User: What surface does this 88-residue minibinder cover on its target, a FadR/GntR family transcriptional regulator from Alphaproteobacteria?

Target: MPVKETLLVEGATPPDLMRSRLILEPQVAAEAAQHADKSDVIKLRSKVAGGRAARDRSECEQADDAFHRAIAETSRNPVLVGFLIYLSGARRRVVWQREWDRTYRRIAPNEFQTIHSDQHSKIVDAIEAGDPAAALRAMEAHLKSIEVMILDSRPHQRRE

Starting binder: GAAERIAANKERIKELYAELGDILQQMLSLIAQLEALEEANPDAGDGDVDFISEARSIIRQIDTLFYEFLAKLQQVGRLQAQNAADAQ

Computed backbone of the complex, before any changes:
């Protein structure tokens, strides 16, 4: 059952959820780097490849969710897994999506396939190396890059 | 020494994760309450003052818990960074 549009705007807004991502997900990536085995890394590489193959906005969103979910699962921290699931659920609501469009632009599929997926690959590199500080920095840089991209006033592209 | 600090920080992080879990359960319970309120009021429009007031109250509680969750997660991050530095 979707939440009424007005109610979502008064709670966790898209800017609030972006801030929560900036705090939560770098920590999740650091935890993943502490626990990852070869099987985990293979799975993470598979999720990056899925993102490079995504053809439209829906597929890009699904690939992004799958990637970040896989990192959270690699962290072996059920609290971080649960919170990321909560965050992903909030993003899928129609009212939240409408408020997003009032505030931000959306990342285009070609940006997701290239720039975004390259950043995902760098995060996996740090996790494979077993380097929590590097994984934290790579995820933080990725999310800050997203923040810049979504604040660009031109639809589907960064300023050229 | 560094080994003692790392062990102490790991213990504190476990305590913080338990607290984060409690906050998350409260948030999920409030979300379930909001969903039940919506299910009980399928025809509520923008003029339903009681529905809107009750829903807003639930959302404000979720928001308060959200900021508590983020503050504690930031503490976990600081302790993890300390341990990473001490391990070098």
């Amino acid at each position: 059952m979707p939440v009424k549009e007005t109610l979502l705007v008064e709670g966790a807004t898209p800017p609030d959820l972006m801030r929560s991502r900036l705090i939560l997900e770098p920590q999740v990536a650091a935890e993943a780097a502490q626990h990852a085995d070869k099987s985990d890394v293979i799975k993470l590489r598979s999720k990056v490849a899925g993102g490079r193959a995504a053809r439209d906005r829906s597929e890009c969103e699904q690939a992004d969710d799958a990637f970040h979910r896989a990192i959270a699962e690699t962290s072996r921290n059920p609290v971080l897994v649960g919170f990321l699931i909560y965050l992903s659920g909030a993003r899928r609501r129609v009212v939240w999506q409408r408020e997003w469009d009032r505030t931000y632009r959306r990342i285009a599929p070609n940006e997701f396939q290239t720039i975004h997926s390259d950043q995902h690959s760098k995060i996996v590199d740090a996790i494979e190396a077993g380097d929590p500080a590097a994984a934290l920095r790579a995820m933080e840089a990725h999310l800050k890059s997203i923040e810049v991209m979504i604040l660009d006033s031109r639809p589907h592209q960064r300023r050229e | 020494g560094a080994a003692e600090r790392i062990a102490a920080n790991k213990e504190r992080i476990k305590e913080l994760y338990a607290e984060l879990g409690d906050i998350l359960q409260q948030m999920l319970s409030l979300i379930a309450q909001l969903e039940a309120l919506e299910e009980a009021n399928p025809d509520a429009g923008d003029g339903d003052v009681d529905f809107i007031s009750e829903a807003r109250s639930i959302i404000r509680q979720i928001d308060t818990l959200f900021y508590e969750f983020l503050a504690k997660l930031q503490q976990v991050g600081r302790l993890q960074a300390q341990n990473a530095a001490d391990a070098q």

Expert: It covers a mostly helical surface, where the target's Leu7, Ile23, Val79, Phe83 and Tyr86 offer nonpolar packing and its Glu10 and Asp16 offer negative charge. All structures and binding outcomes here are computational estimates, and none has been measured. Each candidate is compared with the baseline, the best design so far.

User: Should L70I be considered a gain-of-binding variant?

Expert: No, it is predicted to lose binding. Leu70, on the binder's second helix, rests against target Ser20 and Ile23. With isoleucine the binder cannot be placed reliably, so a poorer fit from branching near the backbone is only a guess.

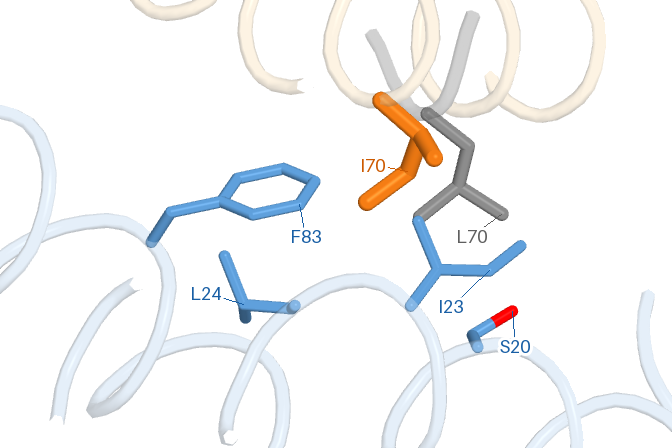
L70I, with the old side chain gray, the new one orange, and target Ser20, Ile23, Leu24 and Phe83 blue. Each close-up shows one of several predicted models, with close polar atoms joined by dashes; the description keeps to bonds found in a majority of the models.

User: Does Y17H/Q80H raise, lower or preserve binding?

Expert: It lowers predicted binding. Binder Tyr17, on the first helix, grazes target Glu31, Asn77, Val79 and Leu80, while binder Gln80, on the second, grazes target Gln27. The candidate has no dependable bound arrangement, and neither histidine can be blamed alone.

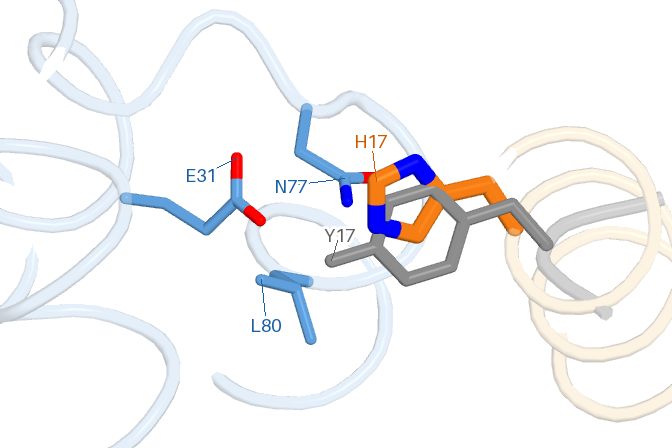
Y17H laid onto the earlier design's pose, beside target Glu31, Asn77 and Leu80.

User: How does L20M look for binding?

Expert: Very promising: predicted binding improves greatly, and this becomes the baseline. On the first helix, leucine only brushes target Val79, whereas methionine brushes Phe83 too. Elsewhere, binder Ile23 gains packing with target Phe83, binder Ile59 meets target Leu8, and binder Glu38 forms a salt bridge with target Lys4. Binder Phe66 and Tyr67 lose their packing and hydrogen bond, respectively, with target Asp16. Flexible methionine may let the helices settle differently.

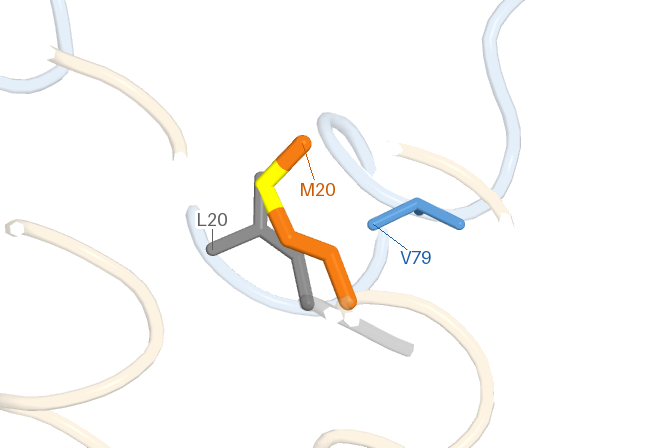
L20M beside target Val79.

User: Is N41I likely to make the binder stickier?

Expert: No, it is predicted to be far less sticky. Asn41, in the binder's loop, has no consistent partner. Isoleucine reaches target Val3, while binder Ile59 loses target Leu8. These changes do not readily explain so large a drop.

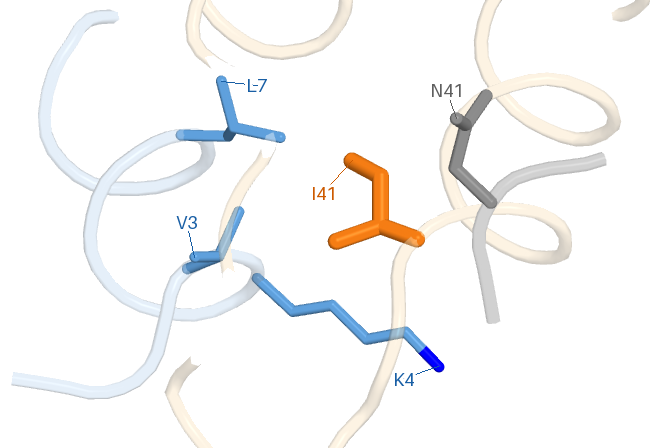
N41I near target Val3, Lys4 and Leu7, with the old binder laid onto the new pose.

User: How does binding shift, if at all, with Q74Y?

Expert: Predicted binding shifts sharply downward. Gln74, on the binder's second helix, lies against target Ile23. Tyrosine may be too bulky there, but its complex is too uncertain to show a cause.

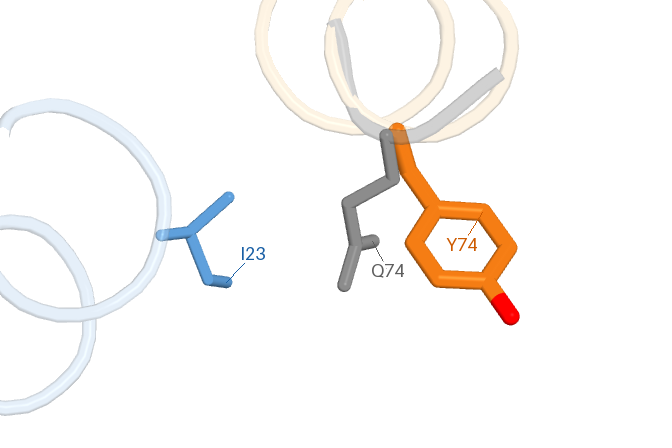
Q74Y laid onto the earlier design's pose, beside target Ile23.

User: Does I31Q/E38F count as a gain in binding?

Expert: Yes, it gains predicted binding, and both first-helix substitutions join the baseline. Binder Gln31 only skims target Tyr86, where isoleucine packs. Binder Phe38 trades glutamate's salt bridge to target Lys4 and contact with Met1 for packing across Lys4, Leu7 and Leu8.

Binder Asn41 and Pro42 also gain backbone hydrogen bonds to target Lys4, and binder Met20 settles against target Val79, though binder Ile23, Ile59 and Ile62 lose some packing. An aromatic ring plausibly suits the target's leucines, but the credit belongs to the pair.

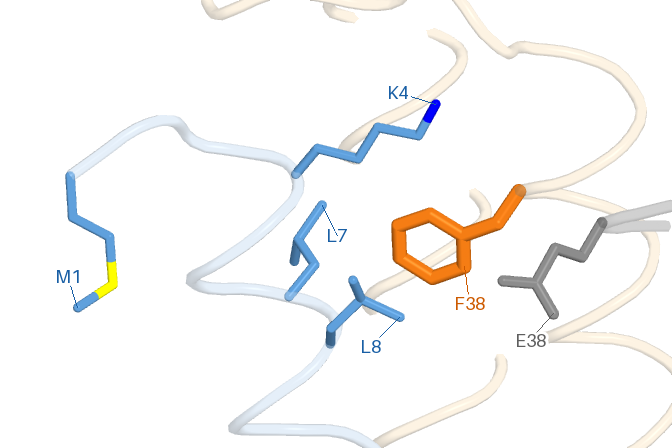
E38F beside target Met1, Lys4, Leu7 and Leu8.

User: Does D63K raise, lower or preserve binding?

Expert: It raises predicted binding and enters the baseline. Asp63, on the binder's second helix, makes only glancing contact with target Thr13. Lysine forms a salt bridge with target Asp16, hydrogen-bonds to the backbone of target Glu10 and lies against target Gly11. Binder Phe38 also gains a backbone hydrogen bond to target Lys4. A long, positive side chain probably suits this acidic patch better than another negative charge.

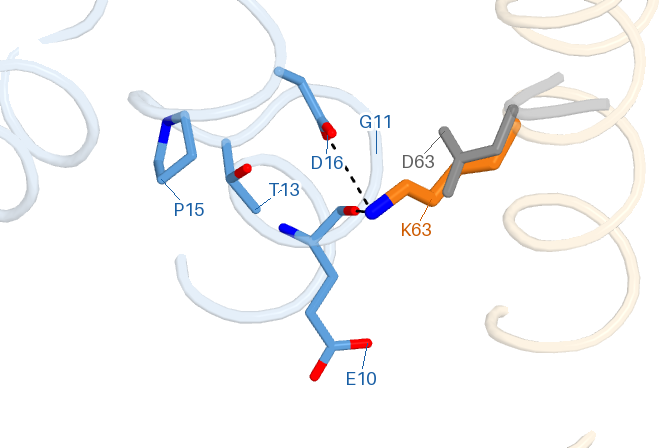
D63K among target Glu10, Gly11, Thr13, Pro15 and Asp16.

User: How does M20L/G21I look?

Expert: Poor: predicted binding deteriorates badly. On the first helix, binder Ile21 meets target Val79 more fully than glycine does, but Leu20 loosens methionine's contact with it. Binder Tyr17 switches its hydrogen bond from target Glu31 to Asn77 and loses packing with target Leu80, while binder Phe38 loses its backbone bond. This fits the earlier preference for methionine, although Ile21 may contribute.

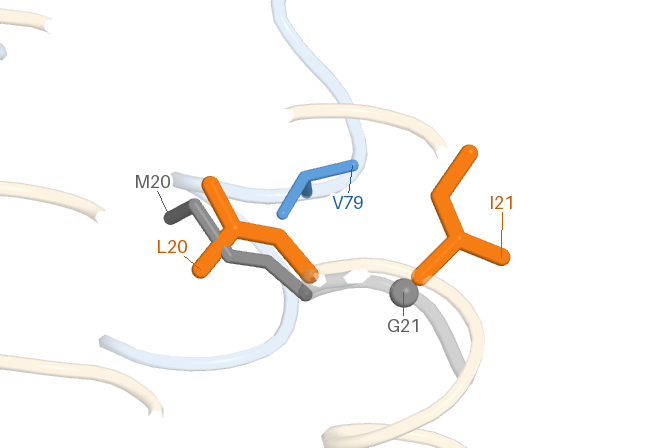
M20L/G21I beside target Val79.

User: Is L70A likely to make the binder stickier?

Expert: No, it is expected to be less sticky. Binder Leu70 now covers target Ser20, Ile23 and Phe83, while alanine scarcely reaches Ile23. Binder Phe69 picks up target Leu24, but binder Tyr67 loses the hydrogen bond to target Asp16 that the baseline has regained. Together with L70I, this suggests that both leucine's size and its shape matter.

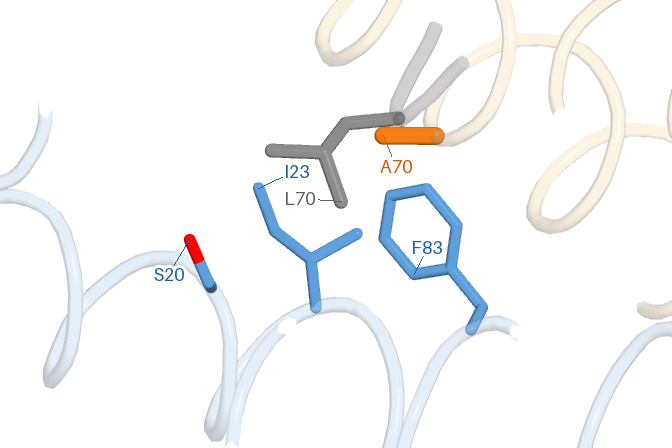
L70A beside target Ser20, Ile23 and Phe83.

User: Which way does N41Y/I59V shift binding?

Expert: Predicted binding hardly shifts, so the baseline stays. In the binder's loop, Tyr41 keeps asparagine's backbone hydrogen bond to target Lys4, which may explain why it is tolerated. On the second helix, binder Val59 keeps isoleucine's contact with target Glu10 but loses target Leu7, as does binder Phe51.

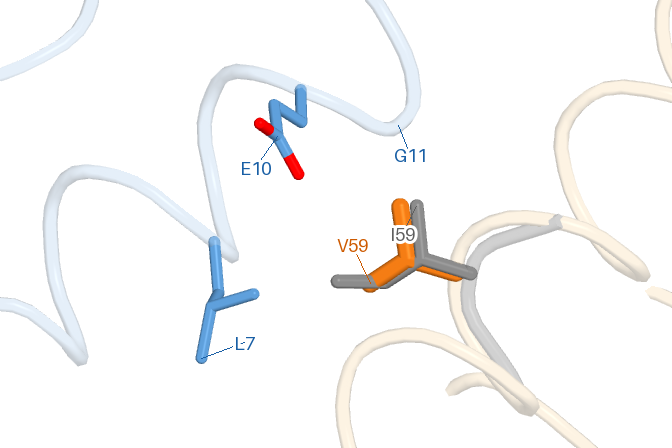
I59V beside target Leu7, Glu10 and Gly11.

User: Is A44M/G45S a gain-of-binding variant?

Expert: No, it is predicted to be neutral, and neither loop substitution is kept. Binder Met44 rests on target Val3, where alanine only skims Val3 and Lys4. Binder Ser45, like glycine, just grazes that valine. Losses elsewhere may offset the added packing: binder Phe38 gives up its backbone bond, and binder Phe51 its packing with target Lys4 and Leu7.

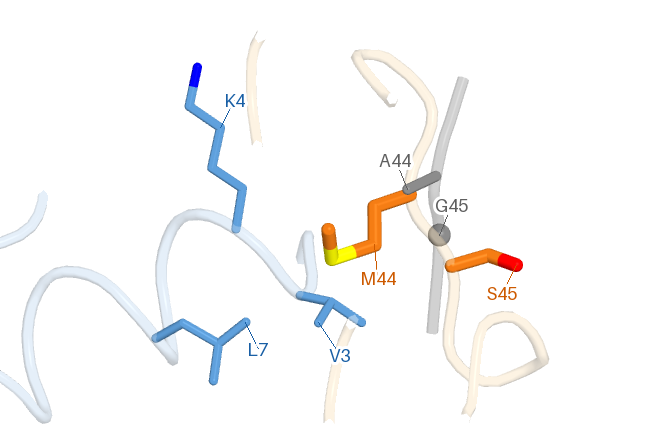
A44M/G45S near target Val3, Lys4 and Leu7.

User: Does V49E/I62E raise, lower or preserve binding?

Expert: It roughly preserves predicted binding, leaving the baseline as it is. Both positions are on the binder's second helix, and 49 has no lasting target contact with either side chain. Glu62 packs against and hydrogen-bonds to target Tyr86, which isoleucine merely brushes, while binder Pro42 loses its bond to target Lys4. That loss, or the cost of stripping water from glutamate, may cancel the benefit.

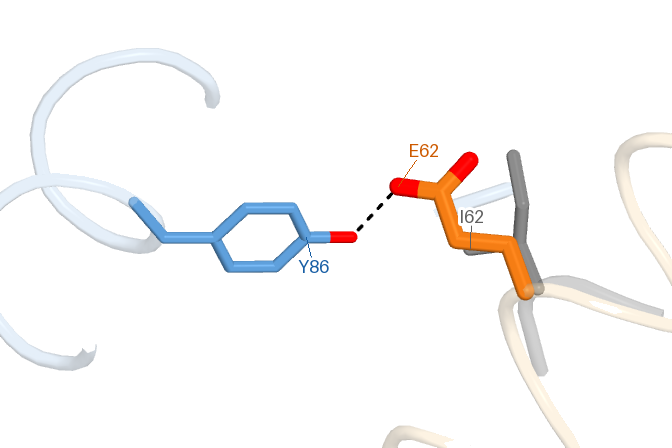
I62E beside target Tyr86.

User: How does Q31M look for binding?

Expert: Unremarkable: predicted binding is about the same, and it is not carried forward. Binder Gln31 lightly touches target Tyr86 and Arg93, whereas methionine packs against the tyrosine. Extra nonpolar contact here seems to add little.

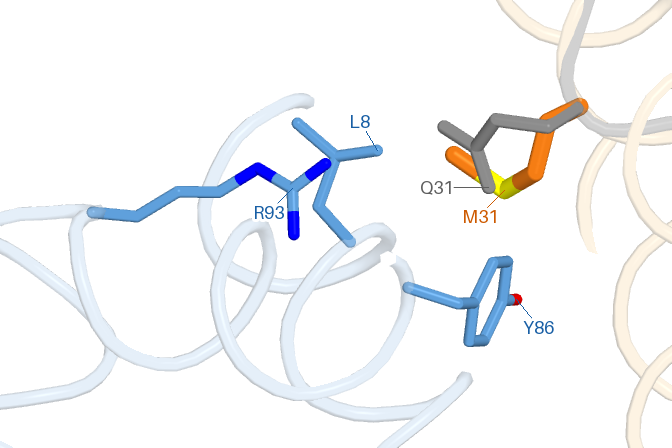
Q31M near target Leu8, Tyr86 and Arg93.

User: Would I62Y make the binder stickier?

Expert: No, it is predicted to be less sticky. Binder Ile62 hardly reaches target Tyr86, while tyrosine hydrogen-bonds to it and packs against both it and target Gly11. The added contacts do not explain the decline, though the ring may be awkward to accommodate.

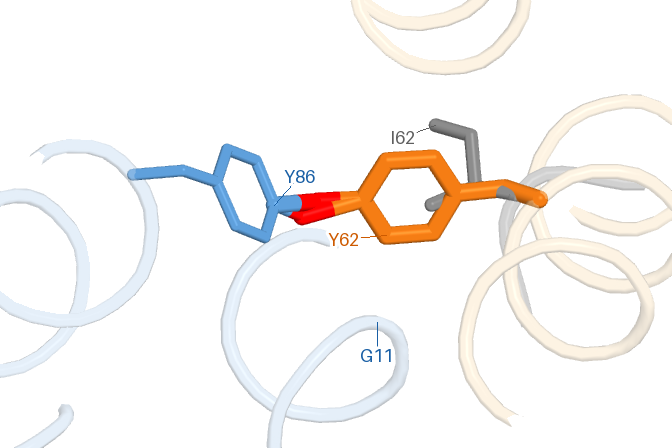
I62Y beside target Gly11 and Tyr86.

User: How does binding shift, if at all, with L24Y/F66Y?

Expert: It shifts far downward in the prediction. On the first helix, binder Tyr24 retains leucine's packing with target Gly82 and Phe83 and hydrogen-bonds to the Gly82 backbone. On the second, binder Tyr66 retains phenylalanine's contacts with target Asp16, Ser20, Phe83 and Leu87, adding Tyr86 and hydrogen bonds to Ser20 and the Asp16 backbone. Burying hydroxyls may cost more than these bonds repay, but neither substitution is tested alone.

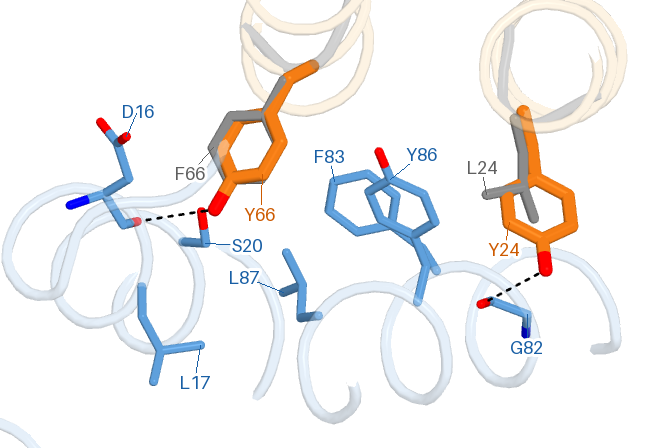
L24Y/F66Y among target Asp16, Ser20, Gly82, Phe83, Tyr86 and Leu87.

User: Which design is best overall?

Expert: The one carrying L20M/I31Q/E38F/D63K, which is predicted to bind far better than the start and has a confidently modelled interface.

Final binder: GAAERIAANKERIKELYAEMGDILQQMLSLQAQLEALFEANPDAGDGDVDFISEARSIIRQIKTLFYEFLAKLQQVGRLQAQNAADAQ

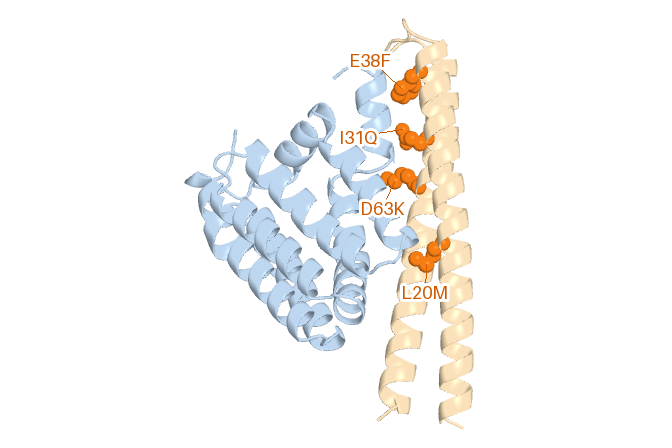
The final complex, with the target pale blue, the binder pale orange and the side chains that differ from the start as orange spheres.

User: What does this target want from a binder?

Expert: The predictions favor a nonpolar core, with binder Met20, Leu24, Met27, Phe66 and Phe69 over the target's Val79, Phe83 and Tyr86 patch, and binder Leu70 and Leu73 against target Ile23. Binder Phe38, favored together with Gln31, joins Phe51 around target Leu7. The acidic patch takes positive partners: binder Arg56 for target Glu10 and binder Lys63 for target Asp16. Flexible methionine at 20 and lysine at 63 have the clearest individual support.

On the binder, the predictions disfavor isoleucine or alanine at 70, isoleucine at 41, tyrosine at 62 or 74, paired histidines at 17 and 80, and paired tyrosines at 24 and 66. They favor matching shape and charge over simply adding contacts.